# Designing a nanobody against Flavobacterium GldH

The target was the gliding motility lipoprotein GldH from Flavobacterium: MKKILFVFAMLLLISCNGKTVYSESGDVPENRWQKADIKTYEFEIDQAATQYEIEVLMSYVYGSQVRPLPLIAEITYPDGQMRSSEFSLEFKNAGEDLGDCSGDFCDIAQKIPTQETLVPGKYKLRLMHNSNEPFVANVLNLGIRVSQLND

The starting binder was a 124-residue nanobody: QVQLQESGGGLVQAGGSLRLSCATSTHLDSLSAVAWFRQAPGKEREFVAVLLLLFDRPDYANSVKNRFTISRDNAKNTVYLQMNSLKPEDTAVYYCAASRRRGFKRLLENYDNWGQGTQVTVSS

Folding the sequences together gives this model.
């Protein structure tokens, strides 16, 4: 049965154990993400799992985000040390939208690069944009999601 | 391969309500969208509603807007379609579909996994 064998191969290739341990999001005032509007998130990791990932979440007006958006994430770890990550939120790849779009709106989640393994304890994450504009227009919601990637 | 199972279809009088359920074999957080499509006899399958799962953002076909509500229950891995003020024109087989793809969620071709359908019949 070719279909059964194909399904097994696909399941093995895309098997993911991600489990959300923290998710927080909120509306962006006037749908304009101001440069001075630093989004602050506090979360706790309880289990010593091998891998976690942190994602930035954004909801935006379809077609409004055509270039990568430079972001800065500053993470204070349980030991009190702060590390920053500069990255870009990508909205398109080879002309294809990377978001989930319906009607006039799109939703996107993308990984925040982290330099260290996330260990149990309390975290603080500060998120800001680093574009050349005073605000990013047509942004409806921002948030983060922390997921455990193993059993 | 995500398995989808619809339930909650049946016969109802015009003006009545039904709630459809779509149980998924995976956590909803692993999906980008769950949608409902419908097909009346002799017609093409058409979009009804979608839930973009990242922010729980609903979108509706104009013909059902303000009458139908899509929602979810993560603990049960289930998406619901609450159908109120039903009309004879709502009579169709309703299909649940799931997507992990990017792009537009109103389009049939964006969905890789489909349920077998549940019949909704609205009598006048």
């Amino acid at each position: 049965m070719k279909k059964i064998l194909f399904v097994f191969a696909m399941l093995l290739l895309i098997s993911c154990n991600g489990k959300t341990v923290y998710s927080e999001s909120g509306d962006v005032p006037e749908n304009r993400w101001q440069k001075a509007d630093i989004k602050t998130y506090e979360f706790e990791i309880d289990q010593a799992a091998t891998q976690y990932e942190i994602e930035v979440l954004m909801s935006y007006v379809y077609g409004s985000q055509v270039r990568p958006l430079p972001l800065i994430a500053e993470i204070t770890y349980p030991d009190g040390q702060m590390r920053s990550s500069e990255f870009s939120l990508e909205f398109k790849n080879a002309g294809e939208d990377l978001g989930d779009c319906s009607g006039d709106f799109c939703d996107i989640a993308q990984k925040i690069p982290t330099q260290e393994t996330l260990v149990p304890g309390k975290y603080k994450l500060r998120l800001m944009h680093n574009s050349n504009e005073p605000f990013v227009a047509n942004v409806l919601n921002l948030g983060i999601r922390v997921s455990q990637l193993n059993d | 391969q995500v398995q989808l199972q619809e339930s909650g279809g049946g016969l109802v009088q015009a003006g009545g309500s039904l709630r459809l359920s779509c149980a998924t074999s995976t956590h909803l957080d692993s999906l980008s969208a769950v949608a409902w499509f419908r097909q009346a006899p002799g017609k093409e399958r058409e979009f009804v509603a979608v839930l973009l799962l990242l922010f729980d953002r609903p979108d509706y076909a104009n013909s059902v807007k303000n009458r139908f509500t899509i929602s979810r229950d993560n603990a049960k891995n289930t998406v619901y379609l609450q159908m109120n003020s039903l009309k004879p024109e709502d009579t169709a087989v309703y299909y649940c579909a799931a997507s992990r793809r990017r792009g537009f969620k109103r389009l049939l071709e964006n969905y890789d996994n489909w349920g077998q359908g549940t019949q909704v019949t609205v009598s006048s």

The site included target strand residues S25, L57 to S59, D100 to S102, D107 to A109 and N141, along with loop residues N17 to T20 and D97 to G99. Nanobody positions are numbered sequentially, without an antibody numbering scheme. All structures and binding effects here were predicted by a model, and none should be taken as a laboratory finding. Each candidate carried mutations in the binder and was compared with the parent, the best design up to that point.

## CDR3 and CDR2 against the target's strands

For K105A, in CDR3, the model expected binding to fall sharply. In the parent, K105 lay against target D100 and formed a salt bridge with it, while its backbone hydrogen-bonded to that of target C101. Alanine has neither the reach nor the charge for that bridge, which may explain why the candidate could not be placed reliably on the target.

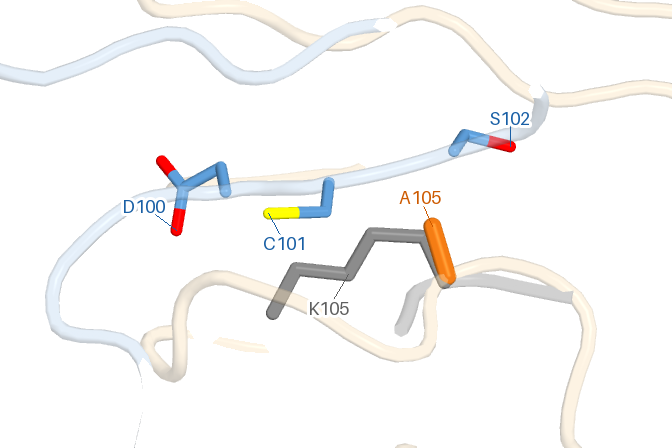
K105A, overlaid on the parent's pose, near target D100, C101 and S102, with the old side chain gray, the new one orange and target residues blue. Here and below, any dashes link polar atoms that lie close in one sampled model; some don't hold up in repeat predictions, and the text doesn't count them.

Once V34M and K105H were introduced, the predicted interaction weakened greatly, and the binding mode became uncertain. Binder V34, in CDR1, had made no lasting target contact. Histidine is shorter than lysine and mostly uncharged at neutral pH, so it was probably a poor partner for target D100, although the methionine may also have contributed.

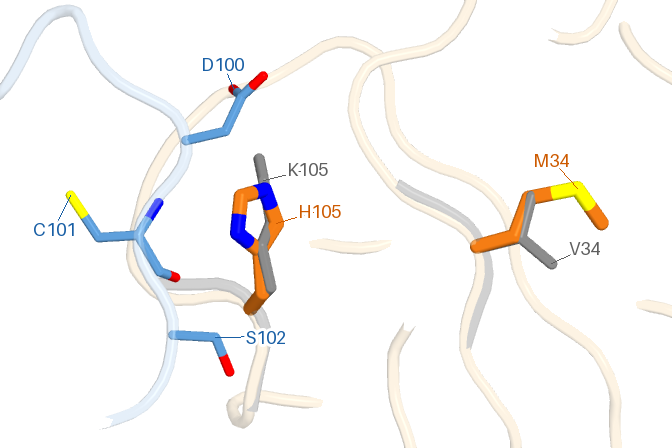
K105H and V34M, overlaid on the parent's pose, with target D100, C101 and S102.

The predicted effect of L54I and F55V, in CDR2, was strongly detrimental. Binder L54 had rested on target L57, D107, I108 and A109, and binder F55 had spread across target S25, L57, M58, S59, D107 and N141. No dependable pose emerged for the candidate. Valine could cover little of the surface reached by a phenyl ring, but the two mutations were not tested separately.

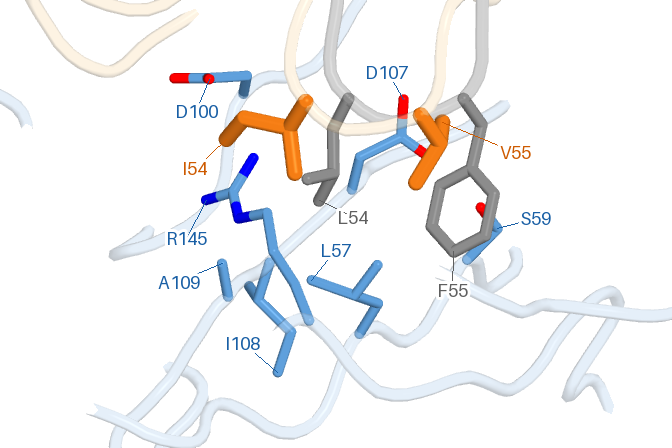
F55V and L54I with target L57, S59, D100 and D107 to A109.

For F55Q with G103E, the model expected a steep loss of binding and found no convincing pose. Glutamine replaced the broad ring at binder position 55 with a flexible, polar group. Binder G103, in CDR3, had made backbone hydrogen bonds to target G99 and C101. Glutamate there could have restricted the backbone and brought a negative charge toward an already acidic surface.

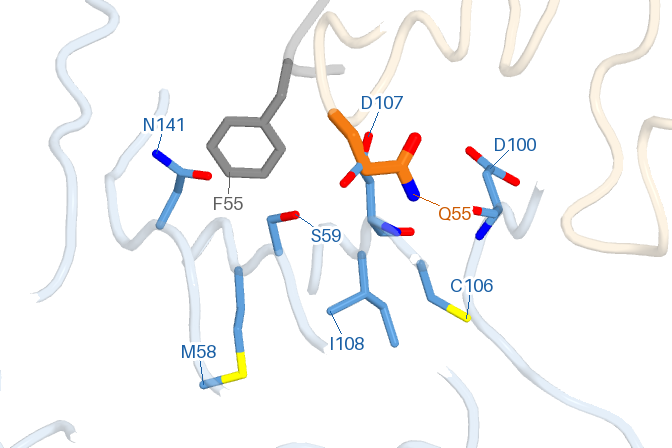
F55Q, overlaid on the parent's pose, with target M58, S59, D100, D107 and N141.

With K105N, the modelled interaction weakened greatly, and the binder again lacked a well-defined position. Asparagine can form hydrogen bonds, but it is short and neutral. Polarity alone apparently could not replace the lysine's salt bridge to target D100. The starting design remained the parent.

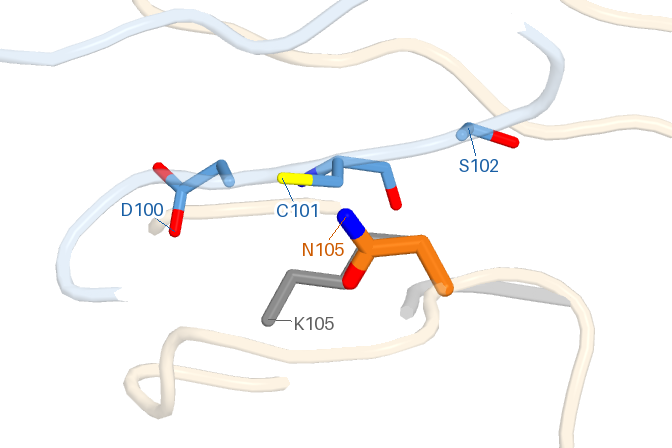
K105N, overlaid on the parent's pose, beside target D100, C101 and S102.

## CDR3 and CDR1 beside the target's loops

The effect of R102G on predicted binding was favorable. The CDR3 arginine had packed against target L98, whereas glycine only brushed target D97 to D100. Elsewhere, binder D29 gained a hydrogen bond to target T20, and binder R57 lost one to target N141. Glycine's flexibility may have helped CDR3 settle alongside the target's backbone. This candidate became the parent.

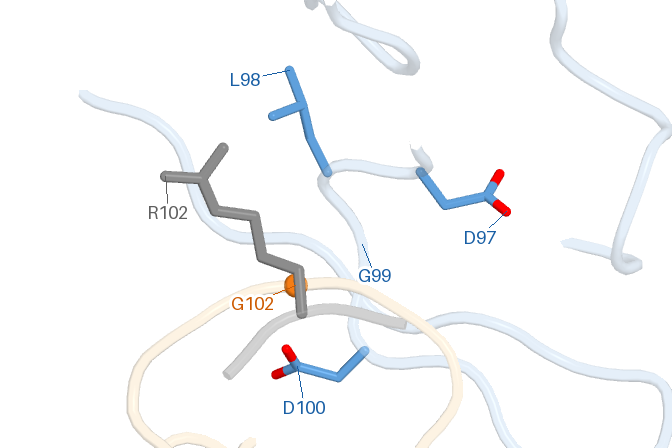
R102G alongside target D97, L98, G99 and D100.

For T26L with R100F, the model expected binding to hold roughly steady. Binder T26, in CDR1, had only grazed target N17, and leucine made no persistent contact. Neither arginine nor phenylalanine at binder position 100, in CDR3, engaged the target steadily. The added hydrophobic groups seemed to have nothing to cover, and the parent was kept.

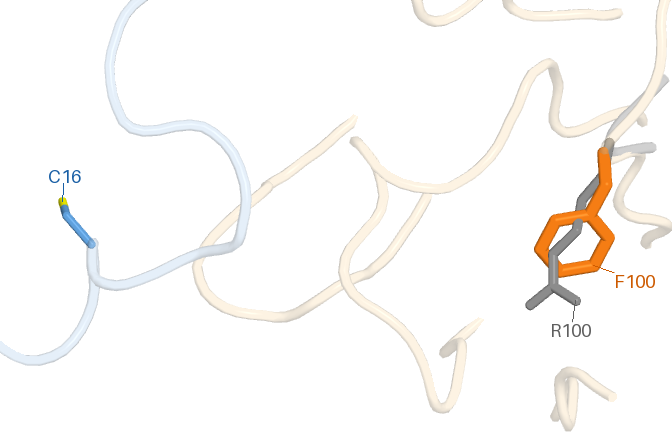
R100F shown with target C16.

Once D29G and S32L were introduced into CDR1, the predicted interaction weakened markedly. Glycine gave up the hydrogen bond from binder D29 to target T20. Leucine still touched target D100 but could not hydrogen-bond to it as binder S32 had. Either loss could have mattered, as could the placement of a nonpolar group against a carboxylate. Neither mutation was kept.

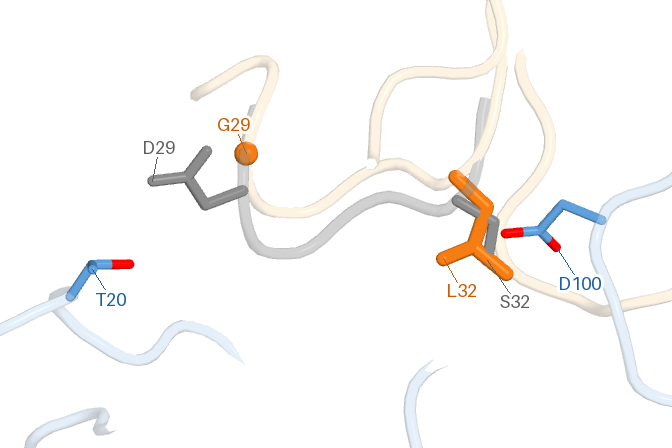
D29G and S32L with target T20 and D100.

The computed effect of L54A with F104Y was about neutral. In CDR2, alanine gave up the leucine's packing and made only glancing contact with target L57, D107 and R145. In CDR3, tyrosine kept the phenylalanine's contacts with target Y62 and C101, reached target S102 and hydrogen-bonded to the backbone of target G103. Binder F55 also picked up contact with target S25. Gains may have offset losses, or neither position mattered greatly. The parent was unchanged.

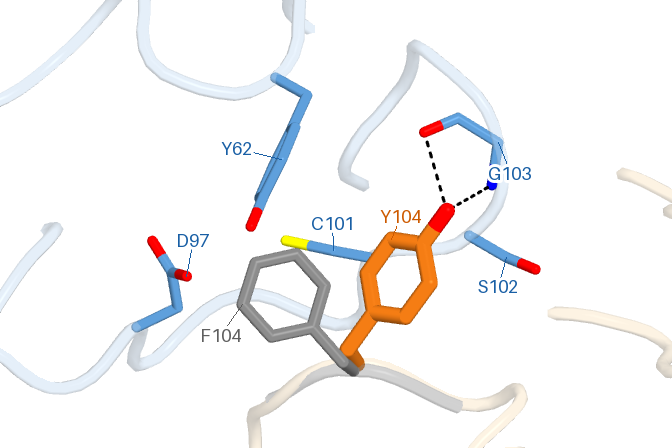
F104Y among target Y62, C101, S102 and G103.

For S30R with G102Q, the model expected binding to fall. Binder position 30 stayed at the fringe, with serine skimming target C16 and N17 and arginine skimming target G18. Glutamine at binder position 102 restored packing on target L98, much as the original arginine had provided. That contact may not have been worth the loss of glycine's flexibility, though S30R could have shared the blame. The candidate was set aside.

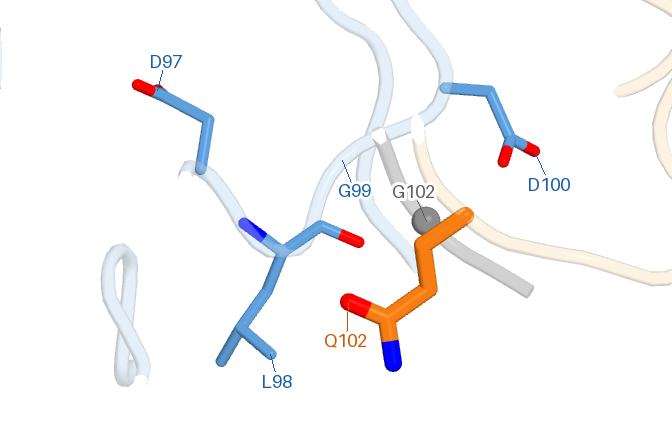
G102Q beside target D97 to D100.

## CDR2 around target D107

Once L52R and L54I were introduced, the predicted interaction strengthened. Binder L52 had simply lain against target D100 and S102. Arginine packed on target D100, C101 and S102, hydrogen-bonded to the D100 backbone and formed a salt bridge with target D107. Binder I54 touched the same four residues as the leucine before it.

Elsewhere, binder H27 met target G18, and binder R57 regained its hydrogen bond to target N141 while leaving target F105. Binder D59 lost its bond to the backbone of target G103. The new charge pair was the likeliest source of the gain, although it was not isolated. Both mutations passed into the new parent, which also suggested that F55V had been the more damaging partner of L54I earlier.

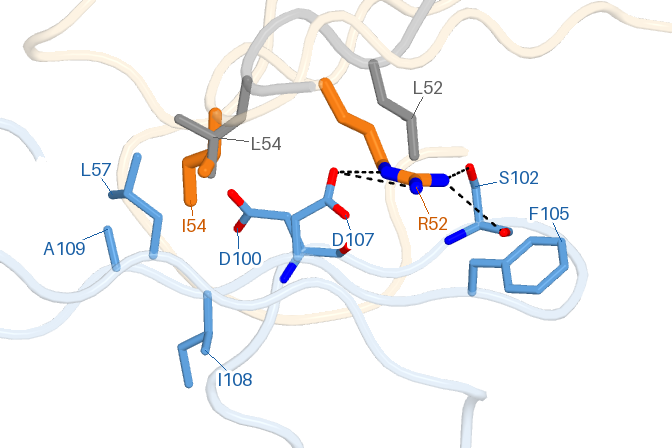
L54I and L52R with target L57, D100, S102 and D107 to A109.

The predicted effect of S30I with F55W was severely detrimental. Binder I30 packed on target G18, which serine had scarcely reached. Tryptophan retained the contacts of binder F55 and added packing and a hydrogen bond to target S25. These contacts did not explain the decline. The larger ring may have fitted awkwardly, or isoleucine may have disturbed CDR1. The parent was retained.

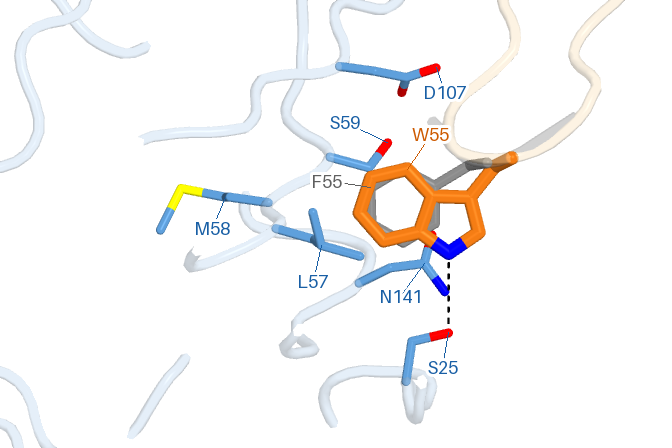
F55W against target S25, L57 to S59, D107 and N141.

## CDR1 and CDR3 around target D100

For S32R with F104N, the model expected binding to rise. Binder S32 had offered target D100 a hydrogen bond. Arginine packed against that aspartate, formed a salt bridge with it and hydrogen-bonded to the backbone of target L98. Meanwhile, asparagine at binder position 104 abandoned the ring's packing on target Y62 and only brushed target C101, and binder H27 lost contact with target G18. Better charge pairing plausibly outweighed these losses, but the gain belonged to the pair. Both mutations were carried forward.

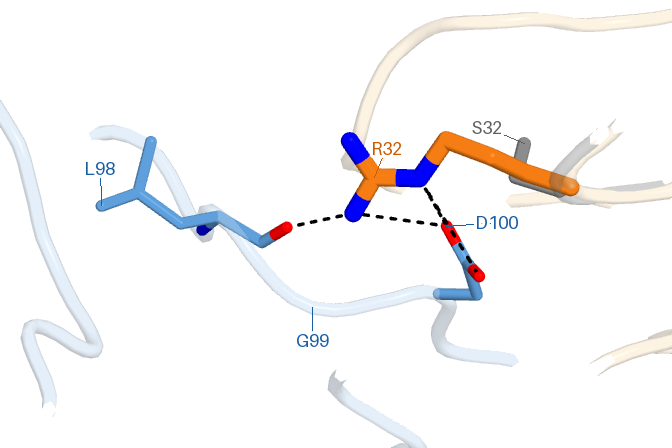
S32R with target L98, G99 and D100.

Once N104D and K105I were introduced, the modelled interaction weakened. Like asparagine, aspartate at binder position 104 hardly touched target C101, but it added negative charge near acidic target residues. Binder I105 kept the backbone bond to target C101 and packed on target D100 to S102, yet the salt bridge was gone. Binder R52 also traded its hydrogen bonds to target D100 and S102 for one to the backbone of target F105. The result was consistent with a preference for positive charge at position 105, and the parent stayed.

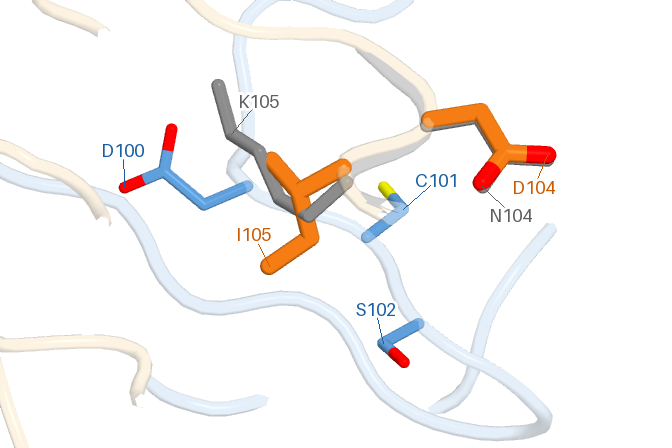
K105I and N104D near target D100, C101 and S102.

The effect of G102N with R106I on predicted binding was detrimental. Binder N102 packed on target L98, while binder G103 lost its backbone hydrogen bond to target D97. Binder R106 had lightly touched target S102 and G103, and isoleucine grazed only the former. A side chain at position 102 may have shifted the loop, although removing the arginine's charge could also have hurt. Neither mutation was adopted.

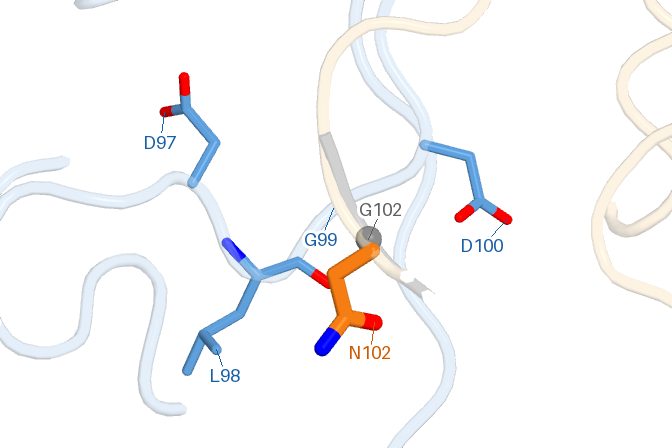
G102N next to target D97, L98, G99 and D100.

## The assembled interface

The best design combined S32R, L52R, L54I, R102G and F104N: QVQLQESGGGLVQAGGSLRLSCATSTHLDSLRAVAWFRQAPGKEREFVAVLRLIFDRPDYANSVKNRFTISRDNAKNTVYLQMNSLKPEDTAVYYCAASRRGGNKRLLENYDNWGQGTQVTVSS

It was predicted to bind far better than the starting nanobody, and its interface was modelled with confidence.

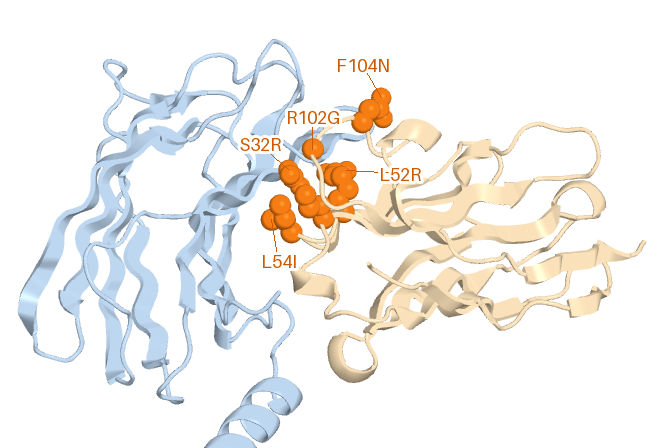
The whole final complex, with the target pale blue, the binder pale orange and side chains that differ from the start as orange spheres.

## What the target wants from a binder

The predictions favored long, positively charged side chains facing the target's aspartates: binder K105 and R32 at target D100, and binder R52 at target D107. They also favored glycine at binder position 102, beside the G103 whose backbone bonded to target D97, G99 and C101. On the target strands, the preferred design placed binder F55 over L57 to S59, with binder I54 alongside. Binder D29, R57 and D59 supplied hydrogen bonds to target T20, N141 and S102, respectively. Positions 54 and 104 appeared more tolerant, and position 104 did not need a ring.

The predictions argued most clearly against replacing binder K105. They also disfavored replacing F55 or G103, adding a side chain at 102, or stripping the polar groups from 29 and 32, though much of that evidence came from paired mutations. Extra packing alone was a poor guide. The model generally preferred designs that matched the target's charges and kept CDR3 paired with its backbone.